Tuning an antibody against a PaaI family thioesterase

How does an antibody cover exposed hydrophobic side chains when charged ones lie close by? Burying nonpolar surface pays, but stripping water from a charge costs energy unless a partner replaces it. That is the problem posed by our target, a bacterial PaaI family thioesterase, at a site built from helices, strands and loops.

The target sequence is: MPFTKRLGVQVLEHGRDVVTSRLAWDESLCTVGGVMHGGVLMSLADATAAVCAFLNLPDGAKGTTTIESKTNFLRAVRQGYATATSRPLHAGRTVIVVETEVRDDAGKLAAKVTQTQAVLS

The starting antibody Fv is: VH: QVQLQESGAGLVKPSETLSLTCGVAGGSINDLLWSWIRQPPGKGLEWIGEILFTGYKKYNPSLKSRVTISVDTSKSQFSLKLSSVTAADTAVYYCALKVLLSISPFHMAYWGQGTLVTVSS VL: DIQMTQSPSILSASVGDRVTITCRASQSIDDALAWYQQKPGKAPTLVIYDADSLLSGVPSRFSGTESGTEFTLTISSLQPDDFATYYCQQNYDSSLTFGQGTKLEIK

This is the structural model for those sequences.
């Protein structure tokens, strides 16, 4: 939580079918060229997807752990907010896959993230 | 706005099972993490456990052998059963709803009014 | 289990006073601490979450701070409605625990 709090991640919506969060562009979170750092977008998506996975845990589970996360960076974020929307792509007894779209304030897709989480028994 | 109301027998005989239900209005039980807390008269608060609609649940280790928490999504209700009760289980029992106020963790932001359960011969 | 130790157990104060209640965790819990207010015969109500974040609708005279494993709840100018019992609660690990409570009463 300290890392996501330091980044300023804000939860907008949470439920089993969708979790939405955002963080504000800030100069301290950018590359040299004023573009929000790819690692920041990855961190936003990771935190948002973790909540989504948690809300889909089956009976008998003890938690989840991330085993893979892949990000495609499609567009720079240079101002405003980056907003992550996570949805379960698959929620089984042993594996949960979450897809997250990161969009700018104009609604344009900045990154697409797929995460696989192992369900711990 | 989500509203919670505990119900059940206020008097339970020793060695029997304490059984309570929490009714939920103004929200979807599928999207939320539900918990039970108790408070012996004149004493502090003790967390009993929590449940997600998927059946994912956690119990206080000191009570785990005697506690069952369950959810009925069709009735927007969740329940507590505590077996083999003694006078030490006399307390006000609260249901509470945990929500995300930040990306993590969940917080008990909504509480029922509480119901006193007395364990007496 | 993570133990939460509150001090003082009872605090006597007058309307208008600045009061501070302390809660100490037995290990590091980051900012995973909440403060609750409870009036006699009523359910607890959440006041502060994440150590220093004020719940919407709670008066601004309430504030929370942290330093290491020590957490404080401060009421800057005590009002009649603030006389109650206060509990801290950690939610850092899977075994949620409360402090034993601090009764804030009128002097």
């Amino acid at each position: 939580m300290p890392f996501t709090k330091r980044l300023g991640v804000q939860v907008l919506e949470h439920g089993r079918d969708v979790v939405t969060s955002r963080l504000a562009w800030d100069e301290s979170l950018c590359t040299v060229g004023g573009v929000m750092h790819g690692g920041v977008l990855m961190s936003l998506a990771d935190a948002t997807a973790a909540v989504c996975a948690f809300l889909n845990l089956p009976d008998g589970a003890k938690g989840t752990t991330t085993i893979e996360s892949k990000t495609n960076f499609l567009r720079a974020v240079r101002q405003g907010y980056a907003t992550a929307t996570s949805r379960p792509l698959h929620a089984g007894r042993t594996v949960i896959v979450v897809e997250t779209e990161v969009r700018d304030d104009a609604g344009k897709l900045a990154a697409k993230v797929t995460q696989t989480q192992a369900v711990l028994s | 706005q989500v509203q919670l109301q505990e119900s059940g027998a206020g008097l339970v005989k020793p060695s029997e099972t304490l059984s309570l239900t929490c009714g939920v209005a103004g929200g979807s039980i599928n999207d939320l993490l539900w918990s039970w807390i108790r408070q012996p008269p004149g004493k502090g608060l003790e967390w009993i456990g929590e449940i997600l609609f998927t059946g994912y649940k956690k119990y206080n280790p000191s009570l785990k052998s005697r506690v069952t928490i369950s959810v009925d999504t069709s009735k927007s209700q969740f329940s507590l059963k505590l077996s083999s009760v003694t006078a030490a289980d006399t307390a006000v029992y609260y249901c509470a709803l945990k929500v995300l106020l930040s990306i993590s963790p969940f917080h008990m932001a909504y509480w029922g009014q509480g119901t006193l359960v007395t364990v007496s011969s | 289990d993570i133990q939460m130790t509150q001090s003082p157990s009872i605090l006597s104060a007058s309307v208008g006073d600045r009061v501070t209640i302390t809660c100490r965790a037995s290990q590091s819990i980051d900012d995973a601490l909440a403060w609750y207010q409870q009036k006699p015969g009523k359910a607890p109500t959440l006041v502060i979450y994440d150590a220093d974040s004020l719940l919407s609708g709670v008066p601004s005279r309430f504030s929370g701070t942290e330093s290491g494993t020590e957490f404080t709840l401060t009421i800057s100018s005590l009002q009649p409605d603030d006389f109650a019992t206060y509990y801290c609660q950690q939610n850092y690990d899977s075994s949620l625990t409360f402090g034993q409570g601090t009764k804030l009463e009128i002097k």

All structures and binding effects here are computed, and only experiments could confirm them. Antibody residues are marked VH or VL and numbered sequentially along each chain. Each step is compared with the parent sequence, meaning the best design so far.

What does VH Y56A, in CDR-H2, do to affinity for the target? It is predicted to lower it. Alanine gives up an aromatic ring and its hydroxyl. Neither the starting design nor this variant can be placed reliably on the target, so we cannot name a lost contact.

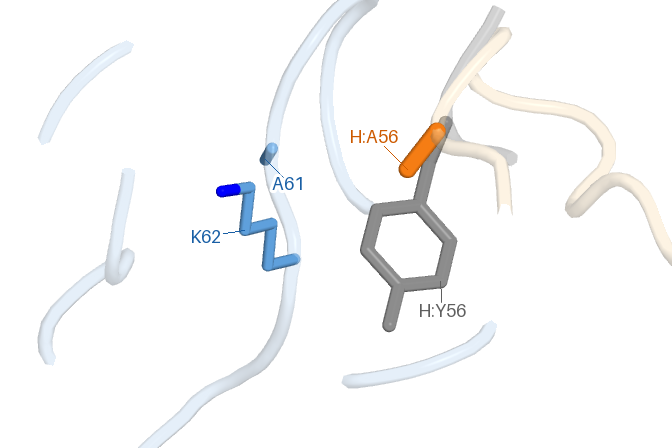
VH Y56A near target Ala61 and Lys62, with the old binder laid onto the new pose, the old side chain gray, the new one orange and target residues blue. The close-ups each come from a single predicted structure, whose polar contacts are dashed; the discussion ignores those that don't recur across predictions.

Does binding rise after VH Y56F? No, predicted binding falls. Phenylalanine keeps the ring and drops only the hydroxyl, which suggests that this polar group is useful, although the binding geometry is too uncertain to show its partner.

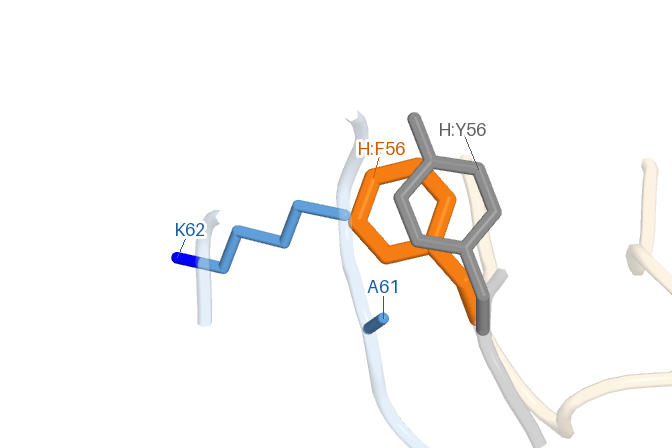
VH Y56F beside target Ala61 and Lys62, with the old binder overlaid on the new pose.

Are VH L52W in CDR-H2 and VH L100K in CDR-H3 together expected to increase affinity? No, a decrease is expected. One leucine becomes much bulkier and the other becomes charged. Crowding or a buried charge could be responsible, but we have no dependable pose and cannot separate the changes.

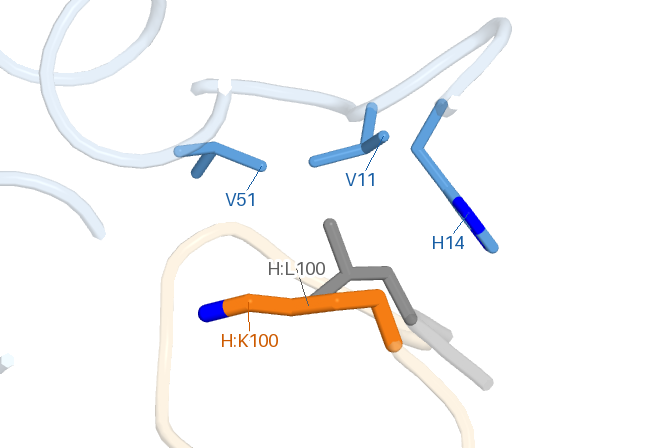
VH L100K with target Val11, His14 and Val51.

Does the VH I103F variant bind less well than the parent sequence? Yes, less well, according to the prediction. This CDR-H3 position stays hydrophobic but trades a branched chain for a larger, flat ring. Shape may therefore matter, though neither complex is defined well enough to show how.

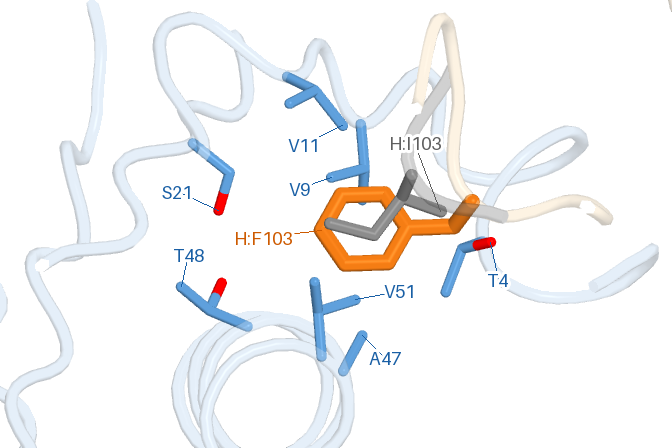
VH I103F among target Thr4, Val9, Val11, Ala47 and Val51.

Can VH V99D with VH S102T be regarded as beneficial? No, the pair is predicted to be detrimental. CDR-H3 receives a carboxylate in place of a nonpolar group, and an extra methyl three residues along. Either might disturb the loop, and there are no trustworthy contacts to decide between them.

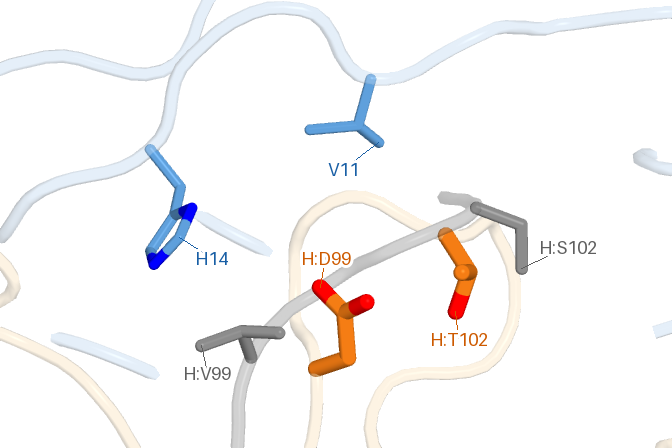
VH V99D and S102T with target Val11 and His14.

Good or bad for binding: VH L32I in CDR-H1 together with VH Y56R? Bad, as computed. The first change moves a branch point, while the second replaces an aromatic ring with a flexible, positive side chain. With the antibody's placement unresolved, this step cannot assign the loss to either.

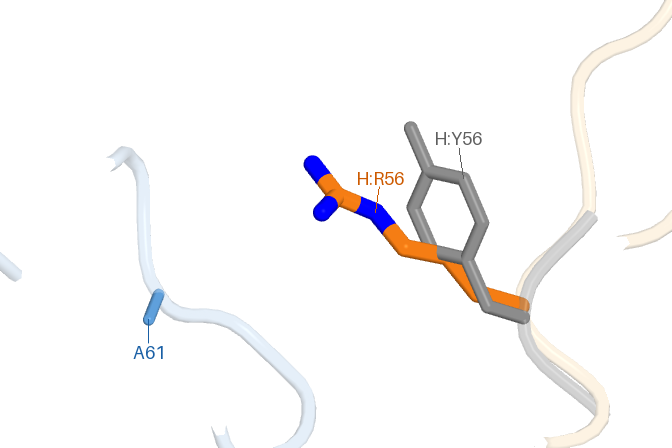
VH Y56R near target Ala61, with the old binder superimposed on the new pose.

What happens to affinity with VH L52M? The modelled affinity drops. Methionine resembles leucine in size but is unbranched and more flexible. A preference for leucine's compact shape would fit both this result and the earlier tryptophan variant, but no reliable structure backs that inference.

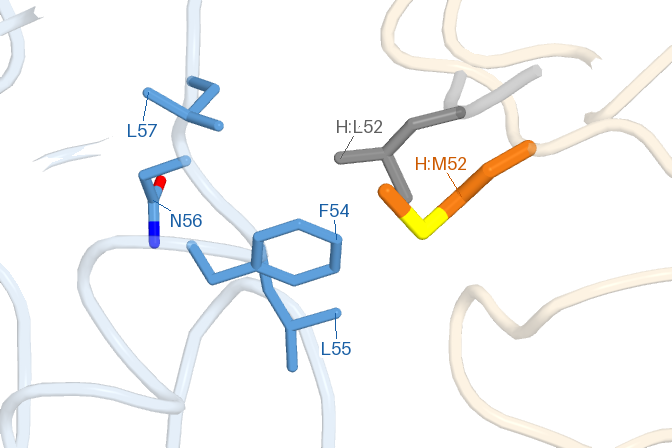
VH L52M with target Phe54, Leu55, Asn56 and Leu57.

Does binding strengthen after VH G55H? No, it is predicted to weaken. Glycine allows backbone angles that other residues find costly, and it takes up almost no room. CDR-H2 may need either property, though its position on the target remains uncertain.

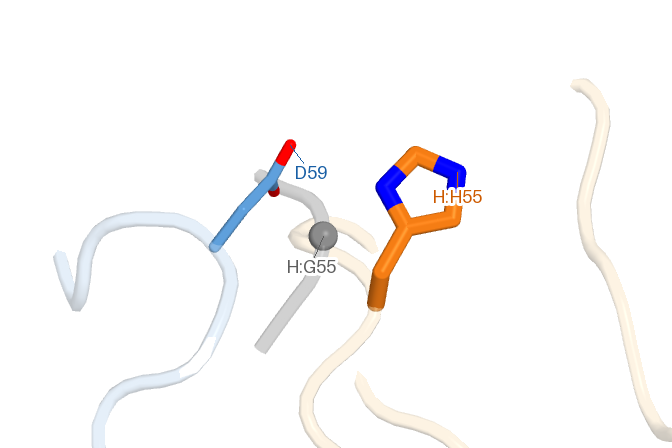
VH G55H with target Asp59.

Should we expect VH Y56M to increase affinity? No, we should expect a decrease. Methionine offers nonpolar surface without a ring or hydroxyl. We have no firm contacts to read, but hydrophobicity alone seems not to replace tyrosine.

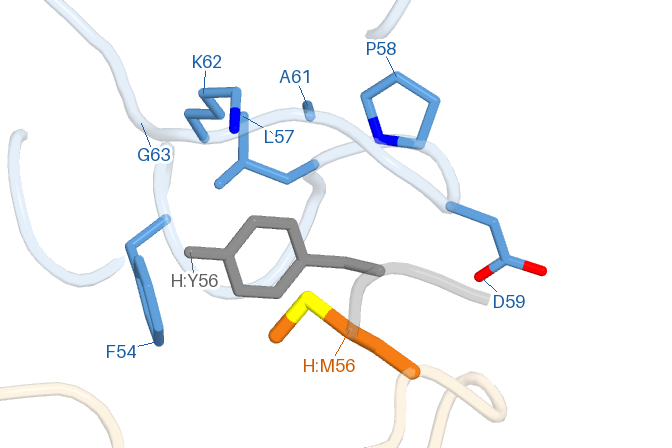
VH Y56M with target Phe54, Leu57, Ala61 and Lys62.

Does a variant carrying only VH Y56R bind less well than the parent sequence? Yes, its computed binding is weaker, even without the accompanying CDR-H1 change. The pose is again unsettled, but alanine, phenylalanine, methionine and arginine all fall short, suggesting that the position favors a ring and hydroxyl together.

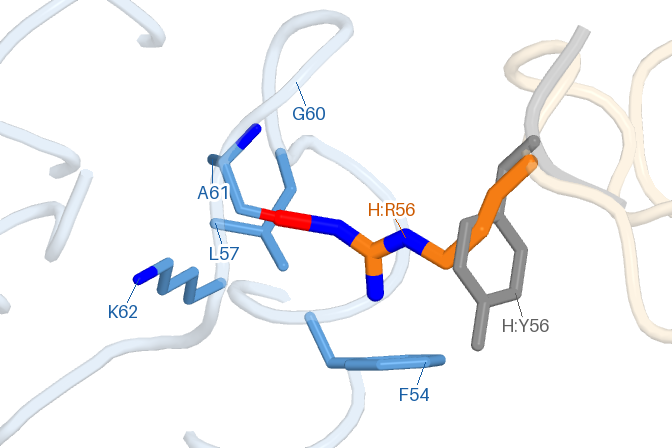
VH Y56R with target Phe54, Leu57, Ala61 and Lys62, the old binder laid onto the new pose.

Can VH T54Y be counted as helpful for engaging the target? No, it is predicted to be harmful. A small hydroxyl-bearing residue in CDR-H2 becomes a large one. The ring may simply not fit, although the modelled complexes are too doubtful to establish a clash.

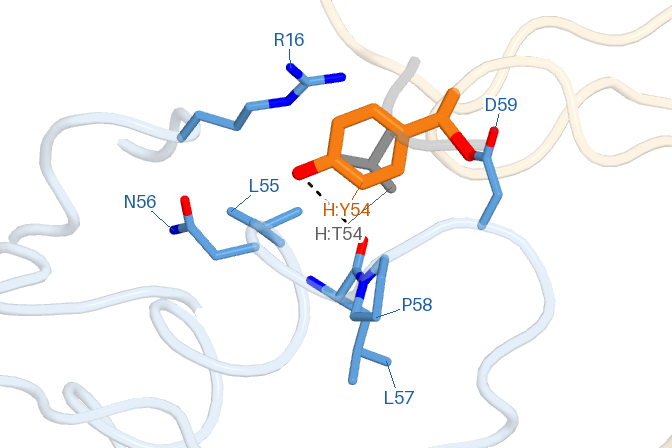
VH T54Y with target Arg16 and the stretch from Leu55 to Asp59.

Is VH G55P good or bad for binding? Bad, the prediction says. Proline restricts the backbone and removes its amide hydrogen. Since histidine also loses here, a need for glycine's freedom or small size is plausible, though no credible pose confirms it. The parent sequence is still the starting design.

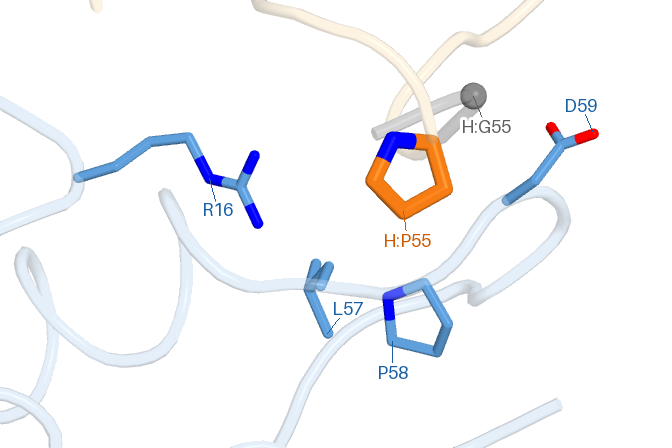
VH G55P with target Arg16, Leu57, Pro58 and Asp59.

What does VH F53A do to affinity? It raises predicted affinity by a large margin. Where the parent sequence has no settled placement, this variant does, with VH Ala53 in CDR-H2 just grazing target Arg16. So slight a contact hardly explains the gain. More likely, the phenyl ring obstructs the fit, and removing it lets neighboring residues reach the surface. VH F53A is carried forward.

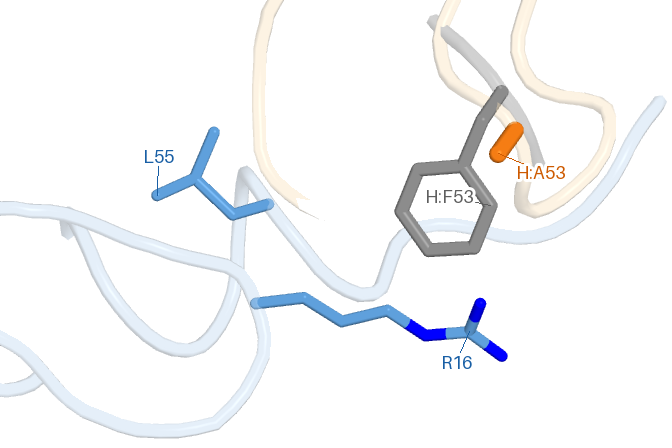
VH F53A with target Arg16 and Leu55.

Does binding rise when VH S102M is added? No, it falls in the prediction. In CDR-H3, VH Ser102 only brushes target Val11, whereas methionine rests against target Lys5. Elsewhere, VH Asp31 loses its packing against target Gly15. The longer side chain may shift the antibody, gaining a local contact at the expense of the wider fit. Serine stays.

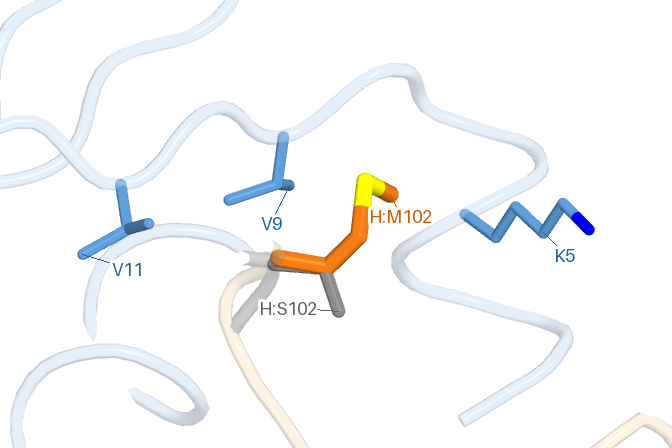
VH S102M with target Lys5, Val9 and Val11.

Is VH Y56R combined with VL D31S, in CDR-L1, expected to increase affinity? No, a decrease is expected. VH Tyr56 lies against target Phe54 and Leu57. Arginine keeps the leucine contact and hydrogen bonds to the backbone of target Ala61, but gives up the phenylalanine. Meanwhile, the salt bridge from VL Asp31 to target Lys5 becomes a glancing touch from serine. Both losses could matter, and neither change is kept.

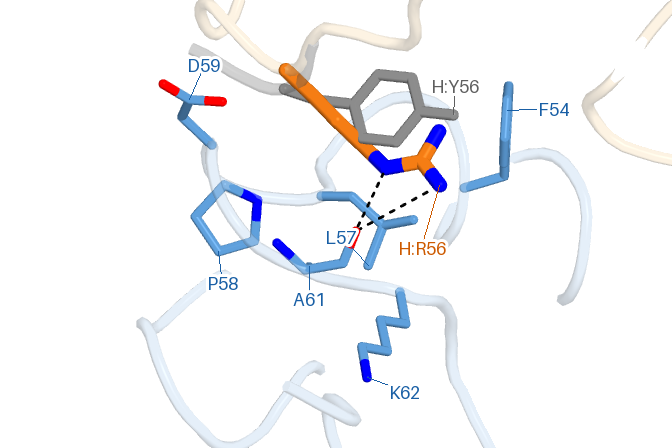
VH Y56R with target Phe54, Leu57, Asp59, Ala61 and Lys62.

Does the variant with VH L32S and VH S104E bind less well than the parent sequence? No, it is predicted to bind far better. VH residue 32 only skims target His14, whether leucine or serine. In CDR-H3, VH Ser104 has no lasting target contact, while the longer glutamate hydrogen bonds to target Thr4.

The interface also adjusts elsewhere. VH Asp31 gains a backbone hydrogen bond to target His14 and no longer sits near the like charge of target Asp17. VH Tyr56 now meets target Lys62, and VL Asp30 hydrogen bonds to the backbone of target Met1. Better polar pairing and less repulsion plausibly explain the gain, but neither change can take the credit alone. Both enter the parent sequence.

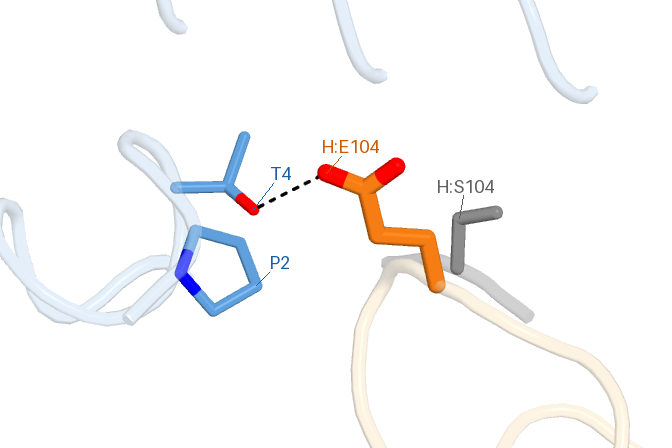
VH S104E with target Pro2 and Thr4.

Can VH P105A be regarded as beneficial for engaging the target? Yes, a benefit is predicted. Neither proline nor alanine makes a steady target contact here, so look at the CDR-H3 neighbors. VH Glu104 gains packing against target Pro2 and a hydrogen bond to the backbone of target Lys5, while VH Phe106 reaches target Val51. Releasing proline's constraint probably lets the loop settle more closely. The change is kept.

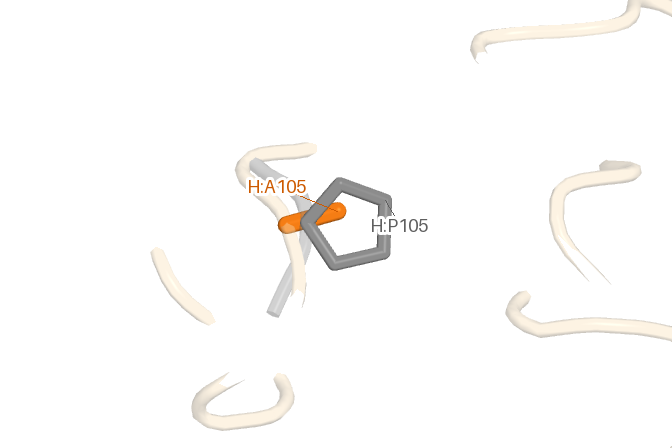
VH P105A, with no target residue near enough to be drawn.

The best design overall carries VH L32S, F53A, S104E and P105A. It is predicted to bind far better than the start, and its interface is modelled with confidence.

Its sequence is: VH: QVQLQESGAGLVKPSETLSLTCGVAGGSINDSLWSWIRQPPGKGLEWIGEILATGYKKYNPSLKSRVTISVDTSKSQFSLKLSSVTAADTAVYYCALKVLLSIEAFHMAYWGQGTLVTVSS VL: DIQMTQSPSILSASVGDRVTITCRASQSIDDALAWYQQKPGKAPTLVIYDADSLLSGVPSRFSGTESGTEFTLTISSLQPDDFATYYCQQNYDSSLTFGQGTKLEIK

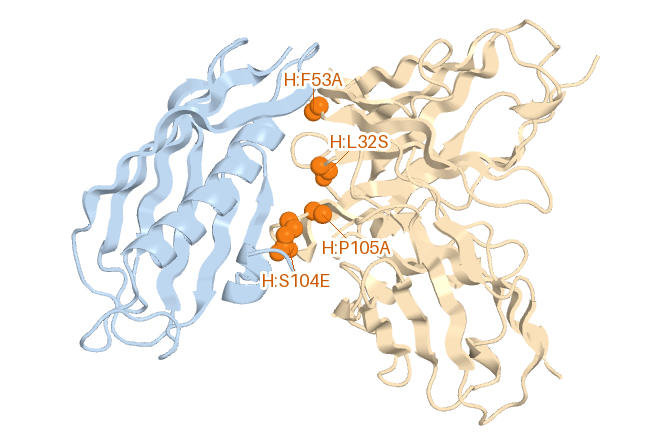
The whole final complex, with the target pale blue, the binder pale orange and side chains that differ from the start as orange spheres.

What, then, does this target want from a binder? The predictions favor a hydrophobic center supplied largely by CDR-H3. Aliphatic VH Leu100 covers target Val11, His14 and Val51, and VH Ile103 fits among target Thr4, Val9, Val11, Ala47 and Val51. Aromatic VH Phe106 spans target His14, Val51, Phe54 and Leu55. VH Leu33, Leu52 and Tyr56 also gather around target Phe54, with tyrosine preferred over every replacement tried.

Around that center, they favor matched polar partners. VL Asp31 and Asp52 form salt bridges with target Lys5, VH Lys57 pairs with target Asp59, and VH Glu104 hydrogen bonds to target Thr4. VH Asp31 and Thr54 hydrogen bond to the target backbone at Arg16 and Leu57, respectively.

Finally, they favor small residues where the loops seem to need room or freedom: alanine at VH 53 and 105, glycine at VH 55 and serine at VH 102. They argue against large rings at VH 53, 54 and 103, against replacing the branched hydrophobic residues at VH 52 and 100, though the latter was changed only in a pair, and against trading established packing for a single new contact.